# Editing an antibody against a TfoX C-terminal domain

An arginine projects from a helix of the bacterial TfoX C-terminal domain-containing protein, offering a binder a charged tip to pair with and a long stem to lie against. Here we compare variants of an antibody Fv modelled around it. Every structure is a prediction, and every binding outcome is calculated from those models, not measured.

Target sequence: MPIDTRPVGQLKNIGPTVARRLMEIGVITRQDLEAVGPAAAYRHISANHPGKHLPVCYYLYSLEGALRDQHWNEIPEEVKRTLQEQVV

Starting Fv: VH: QVQLVQSGAEVKKPGASVKVSCKASGYTFTNGLMNWVRQATGQGLEWMGWMIPGSGGTGYAQKFQGRVTMTRNTSISTAYMELSSLRSEDTAVYYCARQLSFVDLLKGISRIVWGQGTTVTVSS VL: QSVLTQPPSVSAAPGQKVTISCSGSSSYIEDHTIYWYQQLPGTAPKLLIYSNNKRSSGIPDRFSGSKSGTSATLGITGLQTGDEADYYCGTLQSDPILSWVFGGGTKLTVL

In silico complex, binder last:
């Protein structure tokens, strides 16, 4: 099966600001996002914005949903719990 | 080491088209994003657009919409930029510049790598 | 017209320190990571600094970057004649499409 190389800005849940922040850390395509994972992507983005409040749950769920082609608020509770544990 | 090698200099007449190639080596060509940037003599850098080698997706600067086409041939790791309806104002050095993916950055490779440039001269 | 403003030129003697500024709106500079490029005469640009203050591979520590408020700064200490070049700041813009944005460039002369 072909590797999914859609630009991150074309993924569900990902608007222009989040797409830019992903590209600033080298996450350009869905393939890159899958390789890095939502938790690590959030940590790298957050490191570029010290002192800024980036909503952790919003990022985790939006990025996981982007990988699943699901709306961020439809992520199963078990998945949400797992994602939160990866950032602690 | 990541390397981008561009095709040779071109001399064109107004109204013609030019196609510049950019052959990549030292990384997985379908990773990352290829940009094209030009620079007229004595001028600054002007971004033209990007192309995703994996999908072929593109985004062009508004100034070049309708005149530029960015493509690739993944089997030979080569990106292309074609600019049509050339004018004297298009005389410039044209660069490809690769933005590396996160996976390549873990290997210590530079975040952005530039080709050597291709001089395109448009004259009557 | 670039949204990133740089002085057109700066100069200093060998061994001195110089700074090159890059300014724009607060939301533009503050919200974006800053890249710095060096372009030696007759050559392609080379990445010096990414993520505001991180040196690209192989760049000596006499090159530094910082960002504060509406301004970013490239610092060069221990100037050498080989540092004579054009220097550009850059960012990514995300609206309406993702694009690269460059400052107008600064010519550094080492006297």
């Amino acid at each position: 099966m072909p590797i999914d190389t859609r630009p991150v800005g074309q993924l569900k849940n990902i608007g222009p600001t989040v797409a830019r922040r992903l590209m600033e850390i080298g996450v350009i395509t869905r393939q890159d996002l899958e390789a890095v994972g939502p938790a690590a992507a959030y940590r790298h983005i957050s490191a570029n914005h010290p002192g800024k409040h980036l909503p952790v749950c919003y990022y985790l769920y939006s990025l996981e949903g982007a990988l699943r082609d699901q709306h961020w608020n439809e992520i199963p509770e078990e998945v949400k719990r797992t994602l939160q544990e990866q950032v602690v | 080491q990541v390397q981008l090698v561009q095709s040779g200099a071109e001399v064109k007449k107004p109204g013609a088209s030019v196609k510049v190639s950019c052959k990549a080596s030292g990384y997985t060509f379908t990773n990352g994003l290829m940009n094209w940037v030009r620079q007229a003599t004595g001028q600054g850098l002007e971004w033209m657009g990007w192309m995703i080698p994996g999908s072929g997706g593109t985004g062009y600067a508004q100034k070049f919409q309708g005149r530029v086409t960015m493509t690739r041939n993944t089997s030979i790791s080569t990106a292309y930029m074609e600019l049509s309806s050339l004018r004297s104002e298009d005389t410039a050095v044209y660069y490809c510049a690769r933005q590396l993916s996160f996976v390549d950055l873990l290997k210590g490779i530079s975040r952005i790598v530039w080709g050597q440039g291709t001089t395109v001269t448009v004259s009557s | 017209q670039s949204v990133l403003t740089q002085p057109p030129s700066v100069s200093a003697a060998p061994g001195q320190k110089v700074t090159i500024s890059c300014s724009g709106s607060s939301s533009y500079i503050e919200d974006h990571t800053i890249y710095w490029y060096q372009q030696l005469p007759g050559t392609a640009p080379k990445l010096l600094i990414y993520s505001n203050n991180k040196r690209s591979s192989g760049i000596p520590d006499r090159f530094s970057g910082s960002k504060s408020g509406t301004s970013a700064t490239l610092g060069i200490t221990g100037l050498q004649t080989g540092d004579e070049a054009d220097y550009y700041c850059g960012t990514l813009q995300s609206d309406p499409i993702l694009s690269w944005v460059f400052g107008g460039g600064t010519k550094l002369t080492v006297l």

HC and LC mark the antibody's heavy and light chains, each numbered sequentially. At the start, the LC loops surround target Arg20, Met23 and Glu24, while the HC reaches target Thr5, Pro7 and the loop from Gly26 to Thr29. Each round is compared with the reference, the best design so far, and its edits carry forward only if it improves on that design.

## Round 1: LC D31A/H32Y

With LC D31A/H32Y, predicted binding is much weaker. In the reference, LC Asp31 forms a salt bridge with target Lys52 and a backbone hydrogen bond to target Arg20, which also rests against LC His32. The variant cannot be placed reliably. Losing the negative charge or crowding the arginine with a larger ring could be responsible.

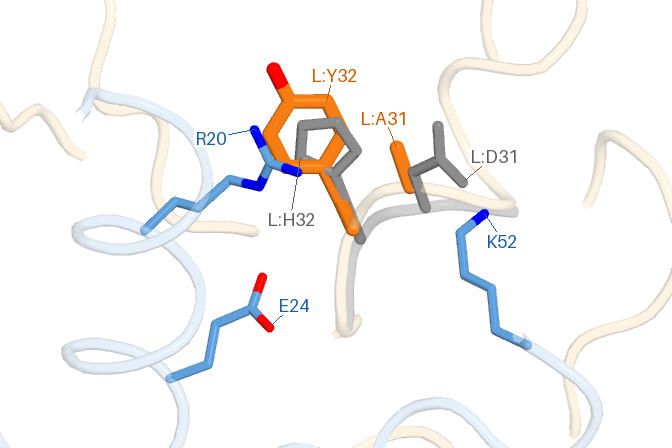
LC D31A/H32Y near target Arg20, Glu24 and Lys52, with old side chains gray, new ones orange and target residues blue. Here and below, any dashes link polar atoms that lie close in one sampled model; the text counts only contacts that most of the models share.

## Round 2: HC G32M/L100K

HC G32M/L100K is expected to reduce affinity sharply. HC Gly32 and Leu100 both graze target Ile28, and the edited antibody has no dependable binding mode. Methionine may need room that glycine does not, and lysine may bring an unwelcome charge near a hydrophobic side chain.

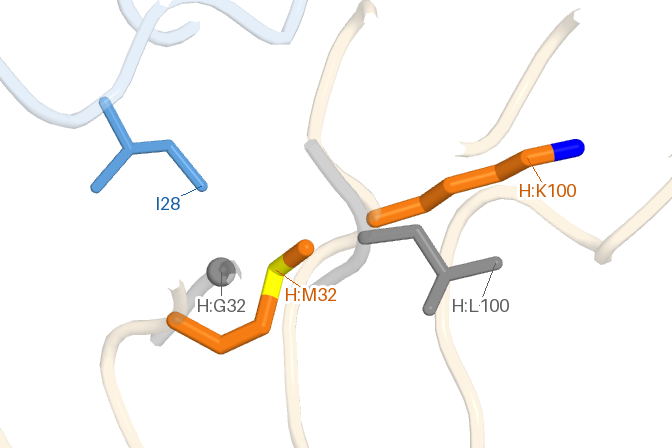
HC G32M/L100K beside target Ile28.

## Round 3: LC Y35R/S51L

LC Y35R/S51L is predicted to be neutral. LC Tyr35 brushes target Glu24, but the arginine replacing it finds no lasting partner despite that nearby acid. LC Leu51 leans on target Glu24, whereas serine skims target Asn48. These look like minor exchanges at the rim.

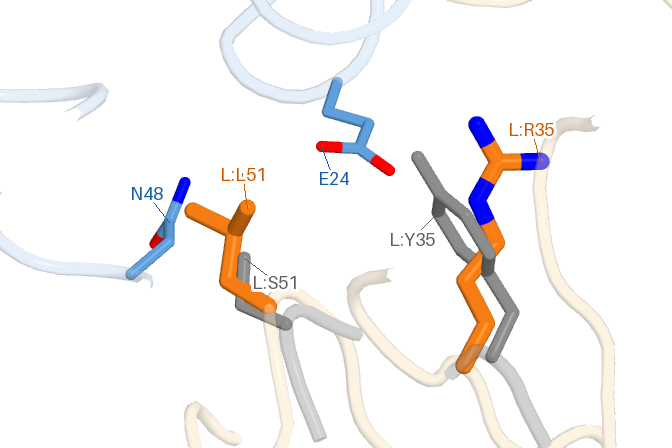
LC Y35R/S51L with target Glu24 and Asn48.

## Round 4: HC S101W and LC H32Q

Combining HC S101W with LC H32Q underperforms badly in silico. HC Ser101 sits lightly against target Gly26, Ile28 and Asp32, where tryptophan may be too large. Glutamine at LC 32 also removes the ring lying on target Arg20. No trustworthy complex emerges to help separate these explanations.

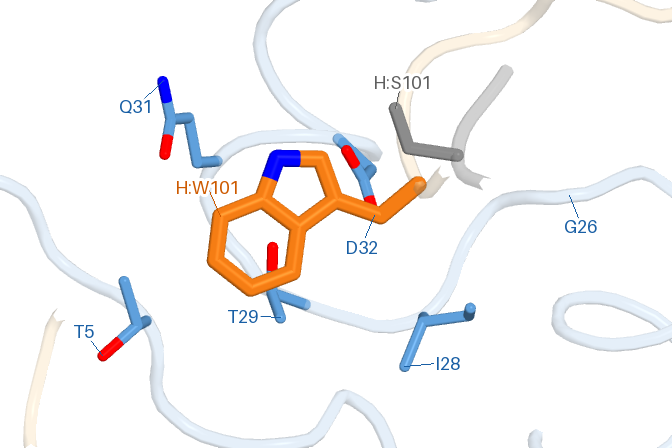
HC S101W near target Gly26, Ile28 and Asp32.

## Round 5: HC I52L/G57Y

Predicted binding is stronger with HC I52L/G57Y, which becomes the reference. HC Gly57 has no persistent contact, but tyrosine lies against target Pro7 and hydrogen-bonds to target Gln10. HC Leu52 keeps isoleucine's contact with target Pro7 while losing Thr29, and HC Ser55 eases off target Thr5. Aromatic rings pair well with proline, making the tyrosine a plausible contributor, though it is not tested alone.

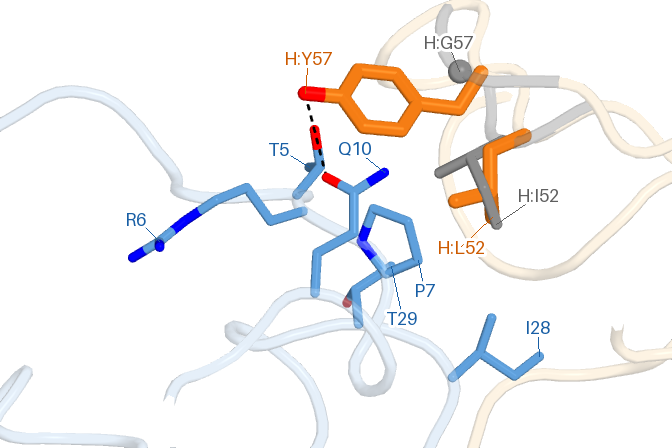
HC I52L/G57Y with target Pro7, Gln10 and Thr29.

## Round 6: HC L52W/S55D

HC L52W/S55D leaves predicted binding about the same. Tryptophan extends leucine's reach from target Pro7 to Met23 and Ile28, while HC 55 stays marginal as either serine or aspartate. Elsewhere, HC Phe102 gains contact with target Asp32, and LC Ser94 loses its hydrogen bond to the target Pro16 backbone. The gains and losses may cancel.

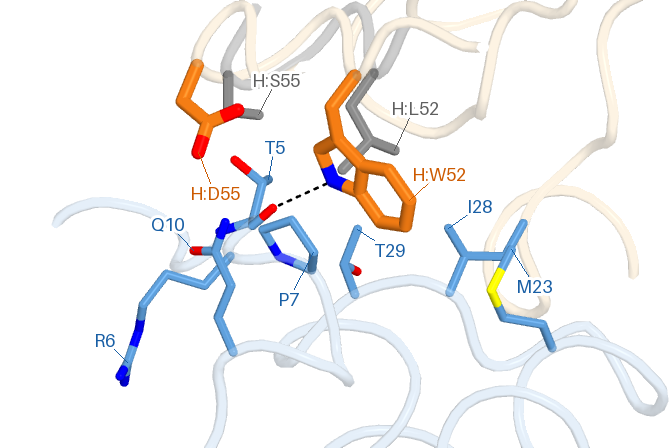
HC L52W/S55D among target Pro7, Gln10, Met23 and Ile28.

## Round 7: HC S101E/V103R

HC S101E/V103R is expected to have little effect on affinity. Both original side chains only skim the target. HC Arg103 now forms a salt bridge with target Asp32 and touches Ala35, but HC Glu101 puts a negative charge beside that same aspartate. Repulsion plausibly offsets attraction.

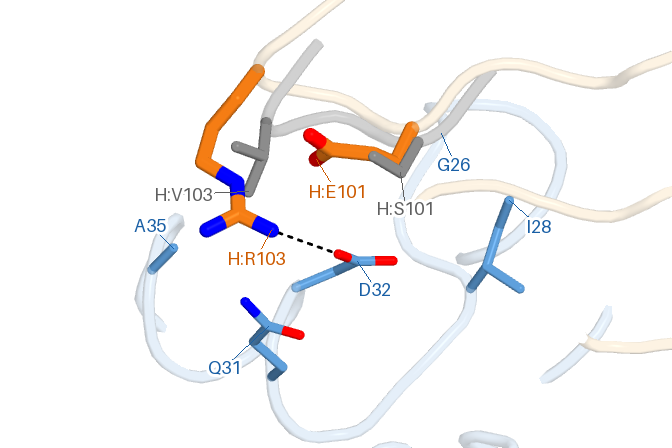
HC S101E/V103R around target Asp32 and Ala35.

## Round 8: LC D31Q/S94R

LC D31Q/S94R is predicted to be strongly deleterious. In this reference, LC Asp31 pairs with target Arg20, Arg21 and Lys52, while LC Ser94 nestles against target Pro16 and Arg20. The edits remove an acid and add a bulky positive residue beside that basic patch, which may explain why the variant finds no convincing placement.

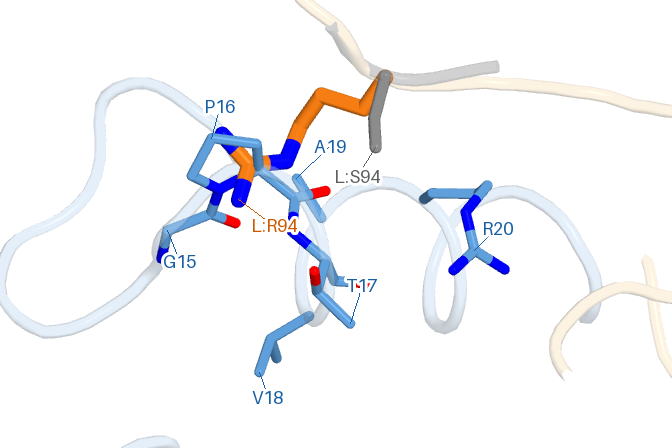
LC S94R, with the variant overlaid on the reference pose, near target Pro16 and Arg20.

## Round 9: HC S55L and LC L92Y

HC S55L with LC L92Y roughly matches the reference in silico. Tyrosine at LC 92 covers target Arg20, Met23 and Glu24 as leucine does, suggesting that either supplies enough nonpolar surface. HC Leu55, like serine, hardly reaches target Thr5.

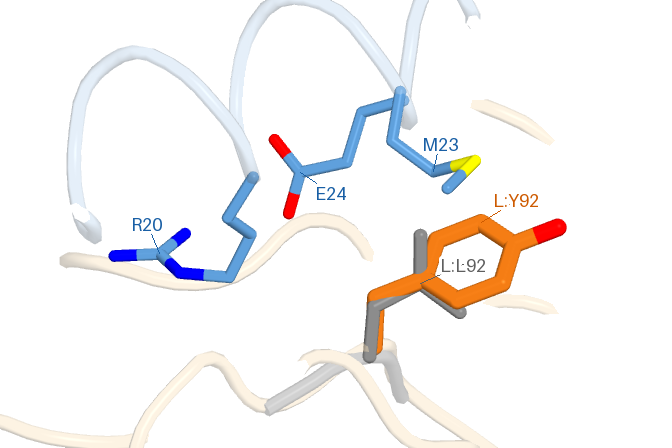
LC L92Y against target Arg20, Met23 and Glu24.

## Round 10: HC L52I and LC L98V

HC L52I with LC L98V is expected to enhance affinity, and both edits carry forward. Returning to isoleucine adds target Ile28 and Thr29 to the Pro7 contact, and nearby HC Ser55 settles against target Thr5, hydrogen-bonding to its backbone. LC Val98 meets target Ala19, Arg20 and Met23, where leucine meets only Met23. Side chains that branch close to the backbone may fit these surfaces more snugly, although each edit's share is unknown.

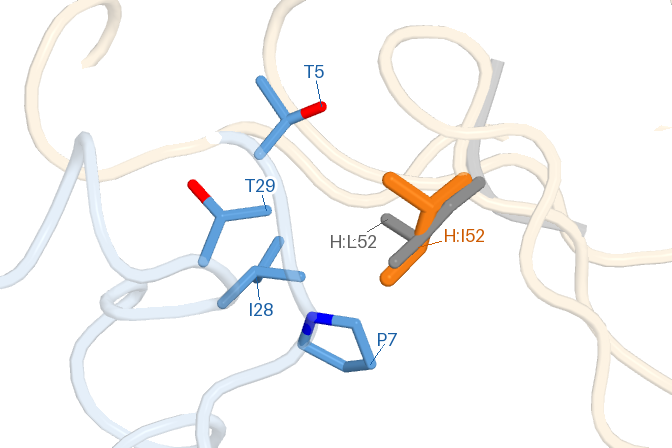
HC L52I with target Thr5, Pro7, Ile28 and Thr29.

## Round 11: LC L92I/S94R

Predicted binding is far weaker for LC L92I/S94R. The antibody adopts a different pose, in which LC Ile92 loses leucine's hold on target Arg20, Met23 and Glu24. LC Arg94 lies by target Ala35, Val36 and Arg43, away from serine's partners Pro16 and Arg20. Both S94R variants fare poorly, suggesting that arginine is a mismatch here, though each carries another edit.

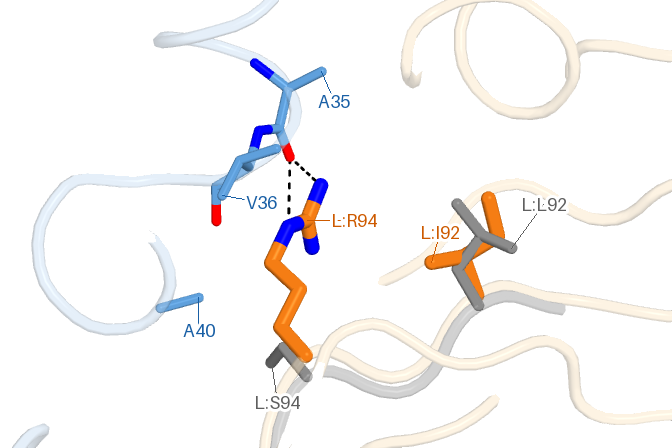
LC L92I/S94R, with the reference overlaid on the variant's pose, near target Ala35, Val36 and Ala40.

## Round 12: HC L100A and LC D95G

The pairing of HC L100A and LC D95G is predicted to be beneficial and becomes the reference. HC Ala100 grazes target Gly26 and Ile28 as leucine does, and LC Gly95 just reaches target Pro16, where aspartate has no stable contact. Elsewhere, HC Arg111 gains a hydrogen bond to the target Glu24 backbone, while HC Gln99 comes off target Ile28. Smaller residues may let the loops settle, but the direct contacts explain little.

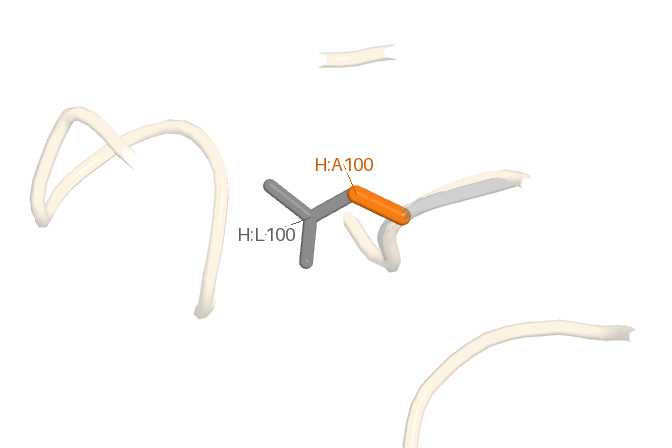
HC L100A, with no target residue near enough to draw.

## Round 13: HC S101L and LC V98M

HC S101L with LC V98M underperforms in silico by a wide margin. HC Leu101 presses on target Ile28 and Asp32, which serine only brushes, and LC Met98 keeps valine's partners. HC Trp50 loses contact with target Pro7. Covering an aspartate with a hydrophobic group could be costly, but the contacts do not clearly account for so large a drop.

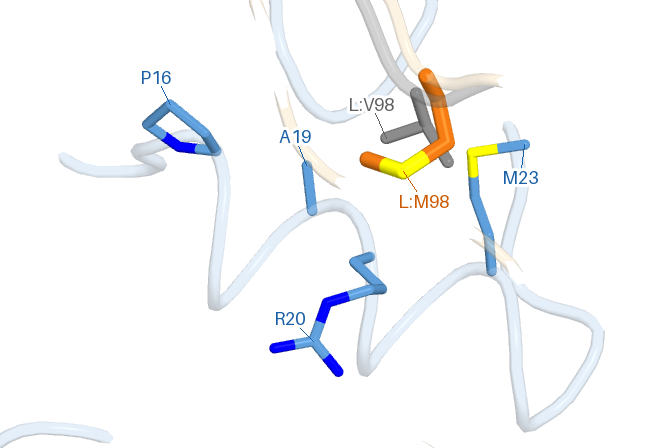
LC V98M beside target Ala19, Arg20 and Met23.

## Round 14: LC G95D/P96S

Expected affinity hardly changes with LC G95D/P96S. LC 95 still skims target Pro16, and LC 96 stays off the target, although hydrogen bonds from LC His32 to target Arg20 and LC Ser94 to target Pro16 disappear. Since aspartate returns without clear cost, glycine is probably not essential at LC 95.

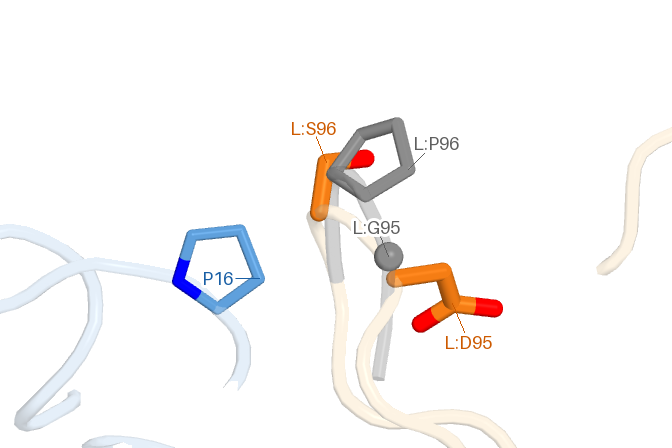
LC G95D/P96S near target Pro16.

## Round 15: HC N31S/F102Y

The prediction for HC N31S/F102Y is neutral. Neither residue at HC 31 engages the target. HC Tyr102 keeps phenylalanine's backbone hydrogen bond with target Gly26 and its contact with Val36, but leaves His44. HC Arg111 also loses its bond to target Glu24. The preserved backbone pairing and ring may be what counts.

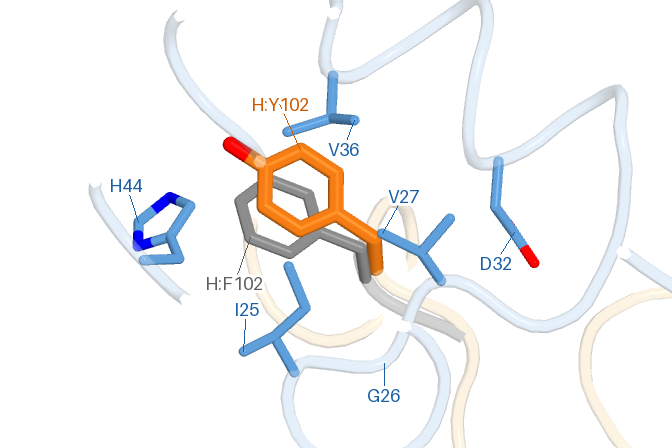
HC F102Y with target Gly26, Val36 and His44.

## Round 16: HC F102Y and LC V98I

HC F102Y with LC V98I performs on a par with the reference in silico. HC Tyr102 again bonds to target Gly26 and touches Val36, this time trading His44 for Val27, Asp32 and Ala35. LC Ile98 retains valine's contacts with target Ala19, Arg20 and Met23, consistent with their similar branching.

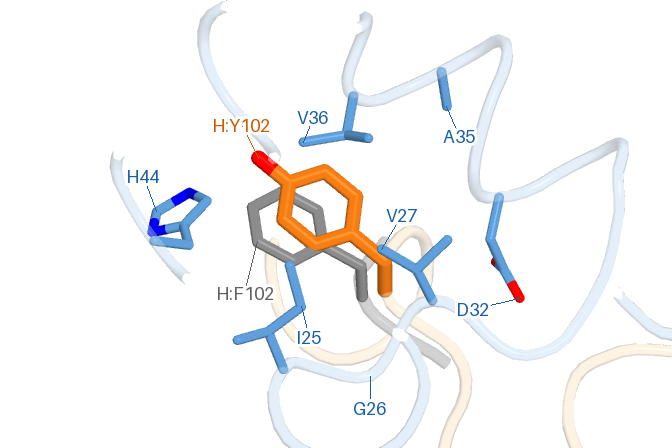
HC F102Y among target Gly26, Val27, Asp32, Ala35 and Val36.

## Round 17: HC L33I and LC S51A

Predicted binding holds steady with HC L33I and LC S51A. These conservative edits leave HC 33 on target Ile28 and LC 51 at the edge of target Asn48. The bond from HC Arg111 to target Glu24 again vanishes without evident penalty, so it seems dispensable.

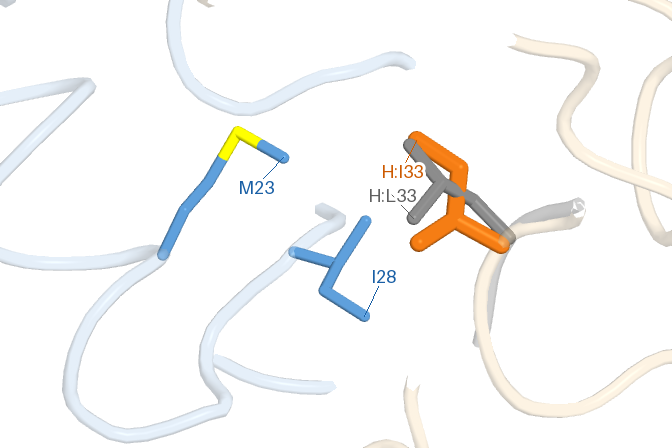
HC L33I beside target Met23 and Ile28.

## Round 18: HC Q99M/F102Y

HC Q99M/F102Y is predicted to be neutral. Methionine gives up glutamine's hydrogen bond to the target Met23 backbone and rests on target Ile28 instead, perhaps an even trade. HC Tyr102 preserves the pairing with target Gly26 and the contact with Val36. HC Trp50 leaves target Pro7, suggesting that this loss alone does not explain round 13.

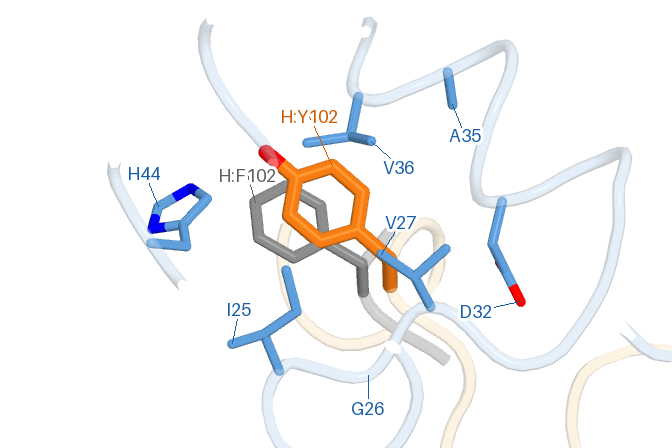
HC F102Y near target Gly26, Val27, Asp32 and Val36.

## What the predictions favor

The best design is the one from round 12, with much stronger predicted binding than the start. It carries HC G57Y/L100A and LC D95G/L98V, with HC 52 back at isoleucine.

Final Fv: VH: QVQLVQSGAEVKKPGASVKVSCKASGYTFTNGLMNWVRQATGQGLEWMGWMIPGSGYTGYAQKFQGRVTMTRNTSISTAYMELSSLRSEDTAVYYCARQASFVDLLKGISRIVWGQGTTVTVSS VL: QSVLTQPPSVSAAPGQKVTISCSGSSSYIEDHTIYWYQQLPGTAPKLLIYSNNKRSSGIPDRFSGSKSGTSATLGITGLQTGDEADYYCGTLQSGPIVSWVFGGGTKLTVL

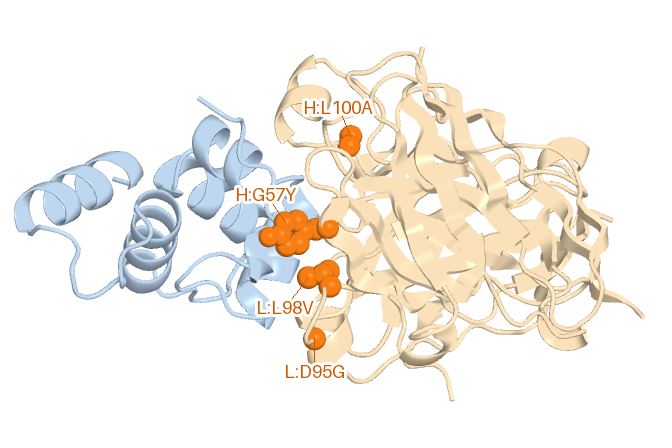
The whole final complex, with the target pale blue, the binder pale orange and side chains that differ from the start as orange spheres.

Around target Arg20, the predictions favor an acid at LC 31, which also reaches target Arg21 and Lys52, along with histidine at LC 32 and a small polar residue at LC 94. The adjoining surface around target Met23 suits leucine or tyrosine at LC 92 and valine or isoleucine at LC 98.

On the HC side, the favored arrangement puts HC Ile52 and Tyr57 against target Pro7, with an aliphatic residue at HC 33 on target Ile28. Phenylalanine or tyrosine at HC 102 covers target Val36 while its backbone pairs with target Gly26.

Because the edits come in pairs, the warnings are inferences. The models argue against removing the acid at LC 31 or placing arginine at LC 94. Near target Ile28, they favor keeping HC 32 small, HC 100 uncharged and HC 101 free of bulky hydrophobic side chains.